# Shaping a minibinder against Bub3

The target is mitotic checkpoint protein Bub3 from Mucoromycota.

Target sequence: MAERLVFIYDLRNMKETLQRRESSLKYQTRMVRCMRDGLGYASSSIEGRVAVEFFDPSAESQAKKYAFKCHRKQIDGVETIYPVNALAYHPIHGTFASGGSDGGVTLWDGFNKKRLRQYNPYPTSISSLSWSCDGKTLAVASSYTFDEGEKDHPPDQIFLRSISDQEARPKTLPPSSASSAALGK

Starting binder: NDEDEDYLRVTLAPDDDGNLYPVGLEILDGDISEEEVREVLEENSDKSLEEKIEALAEFFEDYMEREREQ

Folding the sequences together gives this model.
Amino acid sequence: MAERLVFIYDLRNMKETLQRRESSLKYQTRMVRCMRDGLGYASSSIEGRVAVEFFDPSAESQAKKYAFKCHRKQIDGVETIYPVNALAYHPIHGTFASGGSDGGVTLWDGFNKKRLRQYNPYPTSISSLSWSCDGKTLAVASSYTFDEGEKDHPPDQIFLRSISDQEARPKTLPPSSASSAALGK
Amino acid sequence: NDEDEDYLRVTLAPDDDGNLYPVGLEILDGDISEEEVREVLEENSDKSLEEKIEALAEFFEDYMEREREQ
């Protein structure tokens, strides 16, 4: 249980923990990334899950947190579950990409809790993802993460992929984001 | 449709020190300078793979800025 703690810091005072909380994920956390608006973060696990959490400790805010399964395949009748190694928030829309040891990259709409797009898998594990500042390019690192131990594997590769605005934006705005829609986007 | 489109692919291999260097470079769309991409990777040769892709994403944005100003 102690290994499931999340420590939250104020960047102005890194000597002291601002908050301590228990992770919503049951298994070892692989990656954590803050939302663009600073209100929360996404975290991922070695067991094919992503959790979306919020910094505000109020009961109202904490009721919005959730988790979901991803990066899982049926292989020979057995559910194979892959680590989610990479998360990256879109710099404009607040949607995000996840990358797993299945070689998959998936775009998610955190507002509507929906998958936006799933790409054809890359040659091996996704080890890292990064968006250009304009959100039009997603950089993908494909590198074997040794989840299956020492074995023959594809070489390390980097891919740059064009992502259209339509592809990366939320499909519909939730009612609670009506004030966000007033931003004229 | 452009849903399967990668426009740059870099294949890397370790040198004697374990730093990843480009051994293959494919530009599939656009007029990106191969020489400039190699330069970004060489300038970041001792960096992690994550840092390398961050540098490439930044280069691409800076490259577009320069193109607009010309």
């Amino acid at each position: 249980m102690a290994e499931r703690l999340v420590f939250i810091y104020d960047l102005r005072n890194m000597k002291e923990t601002l908050q301590r909380r228990e992770s919503s994920l049951k298994y070892q956390t692989r990656m954590v990334r803050c939302m663009r608006d600073g209100l929360g973060y996404a975290s991922s696990s070695i067991e094919g899950r992503v959790a979306v959490e919020f910094f505000d400790p109020s009961a109202e805010s904490q009721a919005k947190k959730y988790a979901f399964k991803c990066h899982r395949k049926q292989i020979d009748g057995v559910e194979t579950i892959y680590p989610v190694n990479a998360l990256a928030y879109h710099p404009i829309h607040g949607t995000f990409a996840s990358g797993g040891s299945d070689g998959g990259v998936t775009l998610w709409d955190g507002f509507n809790k929906k998958r936006l797009r799933q790409y054809n898998p890359y040659p091996t594990s996704i080890s890292s993802l990064s968006w250009s500042c304009d959100g039009k390019t997603l950089a993908v690192a494909s590198s074997y993460t040794f989840d299956e131990g020492e074995k023959d594997h594809p070489p390390d590769q980097i891919f740059l992929r064009s992502i259209s605005d339509q592809e990366a934006r939320p499909k519909t705005l939730p009612p609670s984001s009506a004030s966000s829609a007033a931003l004229g986007k | 449709n452009d849903e399967d489109e990668d426009y740059l692919r870099v294949t890397l291999a370790p040198d004697d020190d374990g730093n990843l260097y480009p051994v293959g470079l494919e530009i599939l769309d656009g007029d990106i300078s191969e020489e400039e991409v190699r330069e970004v990777l060489e300038e970041n040769s001792d960096k992690s793979l994550e840092e390398k892709i961050e540098a490439l994403a930044e280069f691409f944005e800076d490259y577009m800025e320069r193109e607009r100003e010309q």

Every structure and binding effect described here is computed, and none is measured.

## The binder's first strand and second helix

True or false: the binder mutations R9K+E50D are predicted to cost some binding.

Result: False; predicted binding holds about level, and the starting design stays as the baseline, the best design so far. K9 lies against target F159 as the arginine did. The shorter D50 gives up a salt bridge to target R33 and hydrogen-bonds to target S128.

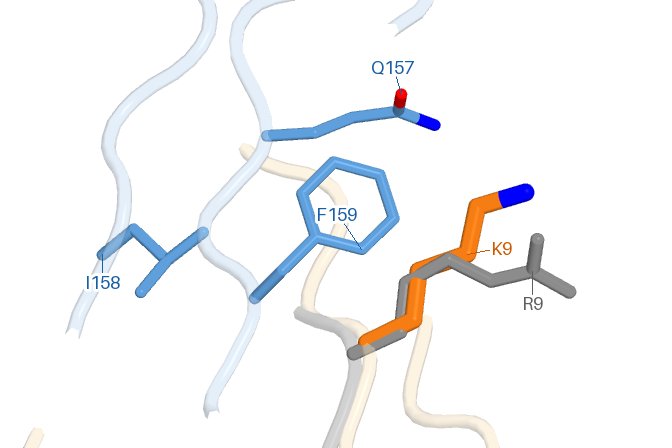
R9K beside target Q157, I158 and F159, with the old side chain gray, the new one orange and target residues blue. In every panel, a dashed line is a polar contact in that particular model; the text follows the consensus of the predictions, so the two can differ.

Does L8M+T11H improve predicted binding?

Result: No, it makes it far worse. In the baseline, binder L8 pairs its backbone with target L160, while T11 touches target P155 and hydrogen-bonds to Q157. The mutant cannot be placed reliably on Bub3, so neither strand mutation can be singled out.

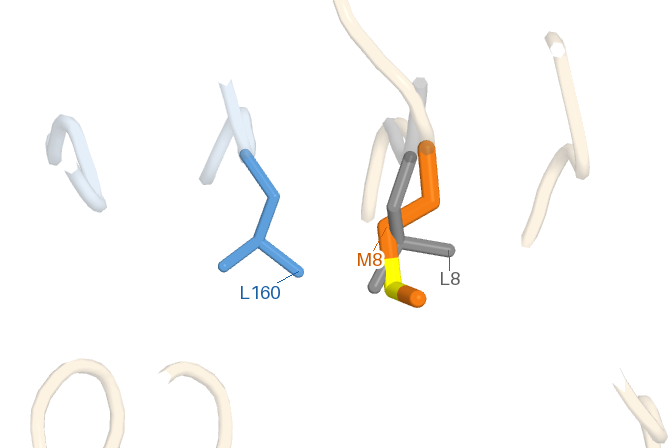
L8M with target L160.

Is the E5D+E61M mutant expected to bind more strongly than the baseline?

Result: No, more weakly. In the binder's loop, D5 gains a salt bridge to target R161 and a backbone bond to S162. On the helix, M61 rests against target K136, losing the glutamate's hydrogen bond to C133. Other helix contacts, with target S128 and A141, also disappear, perhaps outweighing the loop's gains.

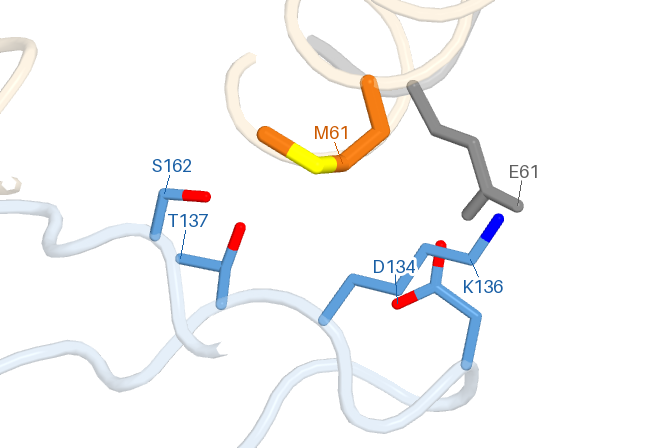
E61M near target D134, K136 and T137, with the old binder laid onto the new pose.

Does the L8F+E50D mutant retain less predicted affinity than the baseline?

Result: Yes, far less. No trustworthy bound arrangement emerges, leaving no new contacts to interpret. Since E50D is tolerated alongside R9K, suspicion falls on replacing the leucine that meets target L160.

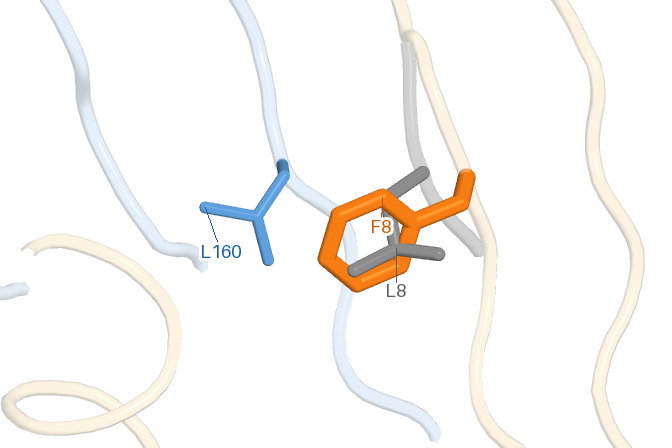
L8F with target L160.

True or false: E3D+A57L would weaken modelled binding.

Result: False; modelled binding improves, and this mutant becomes the baseline. Binder A57 reaches only target S132, whereas leucine also covers S130, T137 and A139. Position 3 merely loses a glancing contact with target R117. Fuller packing at 57 is the likelier cause, though it is not tested alone. The gain comes despite losing E50's salt bridge to target R33.

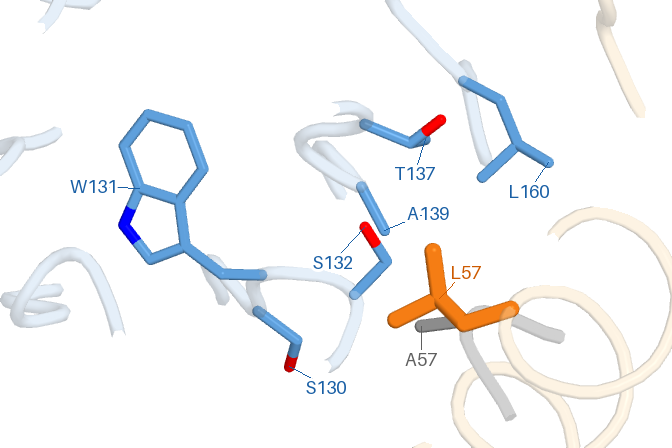
A57L among target S130, S132, T137 and A139.

Is L8F+R9S predicted to improve binding?

Result: No, it is predicted to be far worse. F8 keeps the backbone pairing and packing with target L160, and S9 still touches target F159 but no longer Q157. Nearby, binder Y7 lets go of target T137. These shifts hardly explain so large a drop, though a bulky ring at 8 may fit poorly.

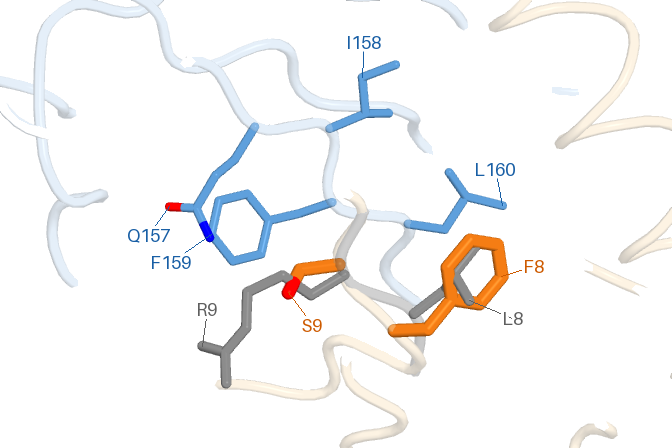
L8F+R9S along target Q157, I158, F159 and L160.

## The binder's N-terminal loop

Is the D6I mutant a stronger predicted binder than the baseline?

Result: Yes, stronger, and D6I is carried forward. The aspartate hydrogen-bonds to target Y122 and forms a salt bridge with R161. Isoleucine gives up both but stays against target F159 and R161. An aromatic ring and the long hydrocarbon stem of an arginine plausibly suit a nonpolar neighbour, which also sheds water more cheaply than a carboxylate.

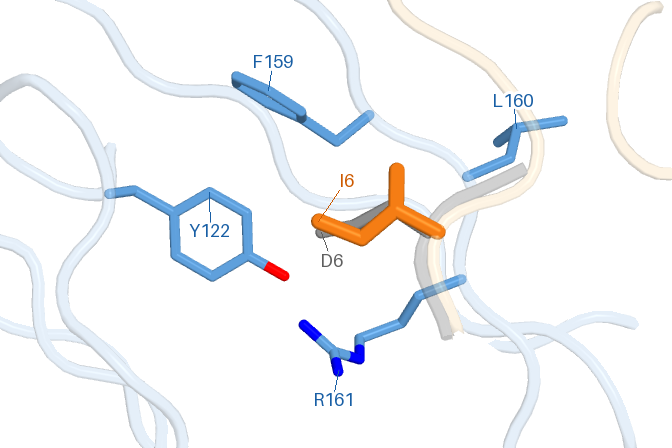
D6I with target Y122, F159 and R161.

Does the E5D mutant keep less affinity in the prediction?

Result: No, about the same, so the baseline stands. Binder E5 now forms salt bridges with target R117 and R161 and backbone bonds with S162, whereas D5 only grazes S162. Binder I6 picks up backbone bonds to that serine, which may compensate.

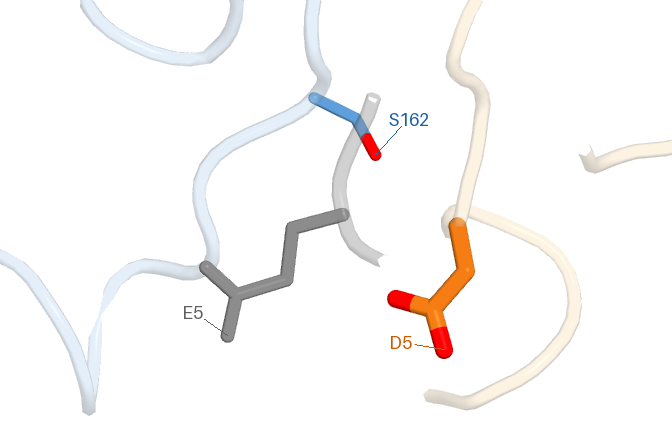
E5D near target S162, with the old binder laid onto the new pose.

## Around target I158 and S130

True or false: L49V is expected to cost the binder some affinity.

Result: False; expected affinity is about unchanged, and the mutation is not kept. The shorter valine mostly withdraws from target I158, and binder L56 loses that contact too. Other binder residues still meet I158, which may be enough.

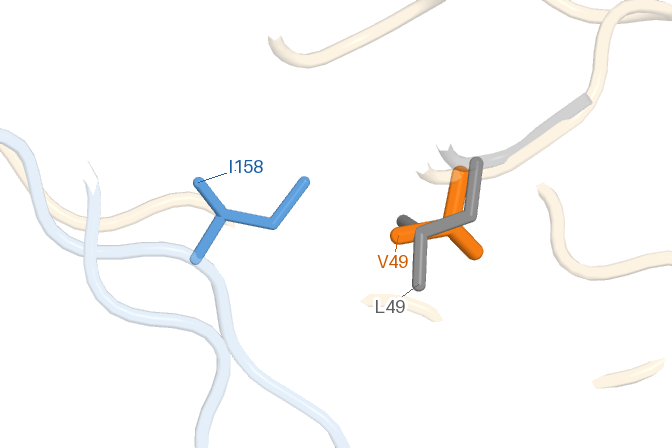
L49V beside target I158.

Does E5D+I53A improve computed binding?

Result: Yes, and both mutations join the baseline. D5 keeps its links to target R161 and S162, losing the R117 salt bridge but also an unfavourable approach to E167. A53 still touches target I158, while binder L49 gains target A141 and D156, and binder E50 gains S128. Because E5D alone is neutral, the smaller residue at 53 probably helps the helix settle, although the two mutations may cooperate.

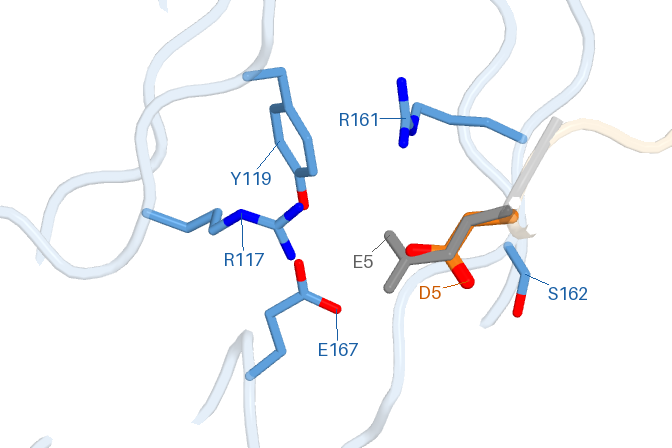
E5D among target R117, R161, S162 and E167.

Is the E54Q mutant modelled as a stronger binder than the baseline?

Result: No, roughly equivalent, and it is set aside. Either side chain only brushes target S130, so the charge here seems to matter little.

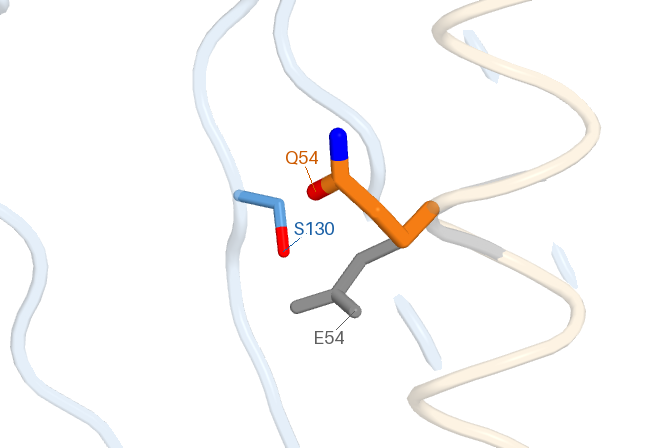
E54Q beside target S130.

## The binder's strands

Does the L12Q+E50A mutant retain less computed affinity than the baseline?

Result: Yes, much less. Q12 preserves the backbone bond to target D156 but loses leucine's packing against I158, and A50 nearly loses touch with target S128. A polar amide is probably a poor partner for the nonpolar I158, but the loss at 50 may contribute too.

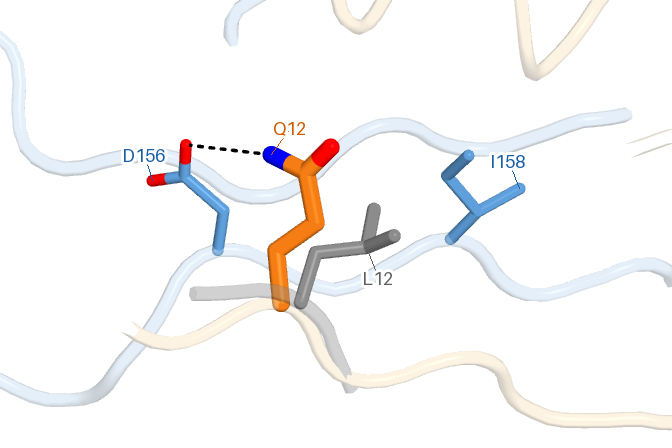
L12Q with target D156 and I158.

True or false: Y7L+Y21H would reduce predicted binding.

Result: False; predicted binding is retained, and the baseline is unchanged. L7 keeps the backbone pairing with target L160 and still touches L160 and S162, without tyrosine's hydrogen bond to S162 or contact with R161. The ring therefore seems dispensable. Binder position 21 makes no lasting contact in either form.

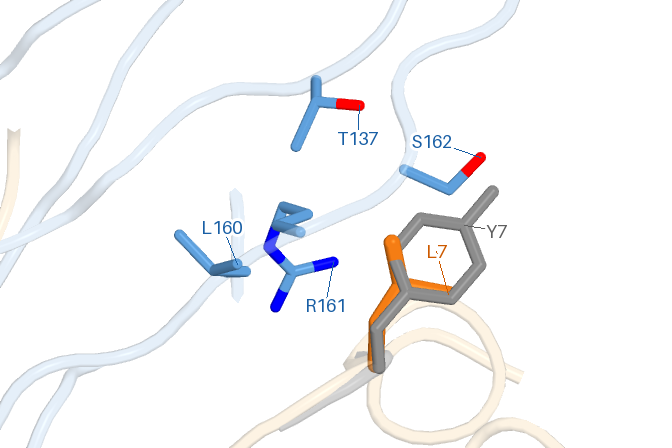
Y7L with target T137, L160, R161 and S162.

## Along the binder's second helix

Does R66K improve modelled binding?

Result: No, it is roughly neutral and is not carried forward. The swap preserves a positive charge, and neither side chain engages Bub3 consistently.

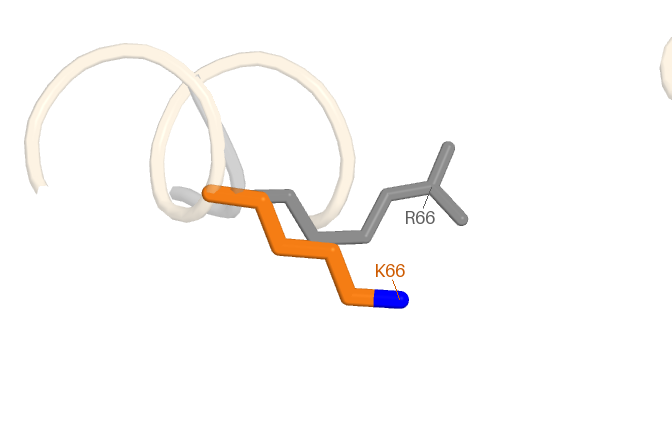
R66K, with no target residue close enough to be drawn.

Is the E54Q+L57K mutant predicted to bind more tightly than the baseline?

Result: No, more weakly. Both new residues hydrogen-bond to target S130. K57 also bonds to the backbone of target W131 and keeps most of leucine's contacts, though not T137. E54Q alone is neutral, which points to the lysine: burying its charge probably costs more than the hydrogen bonds repay.

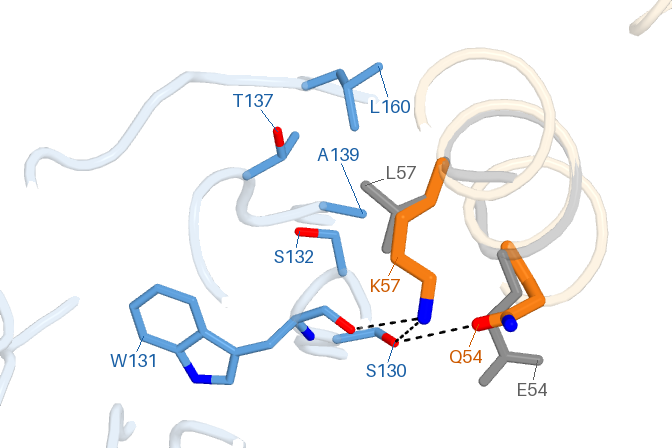
E54Q+L57K among target S130, W131, S132, T137, A139 and L160.

Is the L49V+E61M mutant expected to hold less affinity than the baseline?

Result: No, about the same, and neither mutation is kept. V49 loses target A141 but retains D156 and I158. M61 drops the hydrogen bond to target C133 while removing a negative charge near D134, changes that may offset each other. The earlier loss with E5D+E61M may thus depend on the surrounding design.

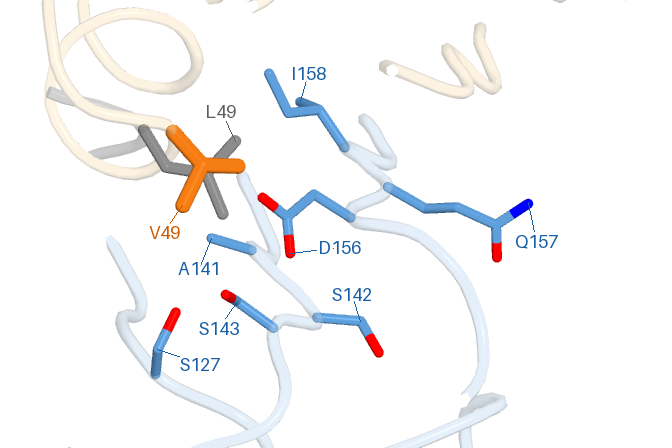
L49V with target S127, A141, D156 and I158.

True or false: L49V alone would cost this baseline some predicted binding.

Result: False; predicted binding is again about level, and L49 stays. Valine gives up target A141, while binder L12 gains contact with target D156 and binder E50 hydrogen-bonds to target S127. These small adjustments may make up for the shorter side chain.

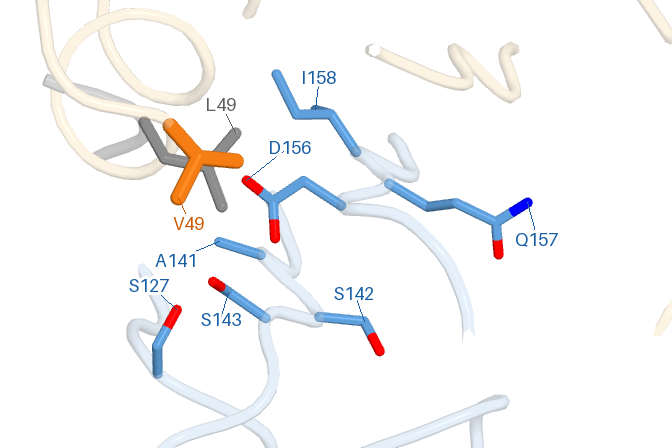
L49V near target S127, A141, D156 and I158.

## The whole interface

The best design carries E3D+E5D+D6I+I53A+A57L and is predicted to bind far better than the start, with a confidently modelled interface.

Final binder: NDDDDIYLRVTLAPDDDGNLYPVGLEILDGDISEEEVREVLEENSDKSLEEKAEALLEFFEDYMEREREQ

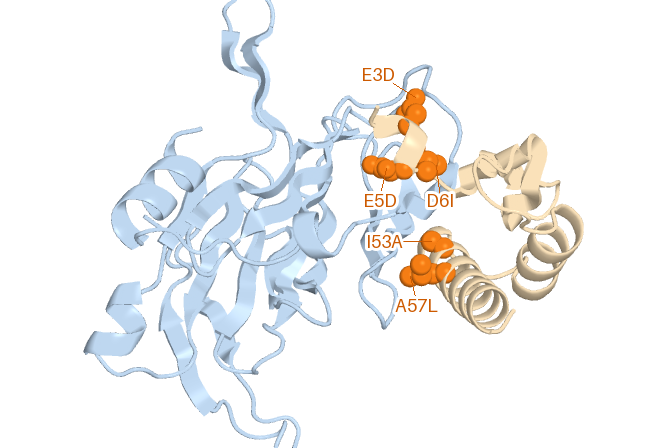
The final complex, with the target pale blue, the binder pale orange and side chains that differ from the start as orange spheres.

What does Bub3 want from a binder? The predictions favor a strand, binder residues 7 to 12, whose backbone pairs with target D156, I158 and L160. They favor keeping leucine at binder positions 8 and 12: every mutant that replaces either fares far worse, although each carries a second mutation. Just before the strand, they prefer nonpolar isoleucine to aspartate at 6, against target F159 and R161.

On the helix, they favor leucine at 57, spread over target S130, S132, T137 and A139, and a small alanine at 53, at least together with D5. Binder positions 7, 49, 54 and 66 tolerate the substitutions tried. The things to avoid appear to be methionine or phenylalanine at 8, a polar residue at 12 and a buried charge at 57, even one that brings new hydrogen bonds.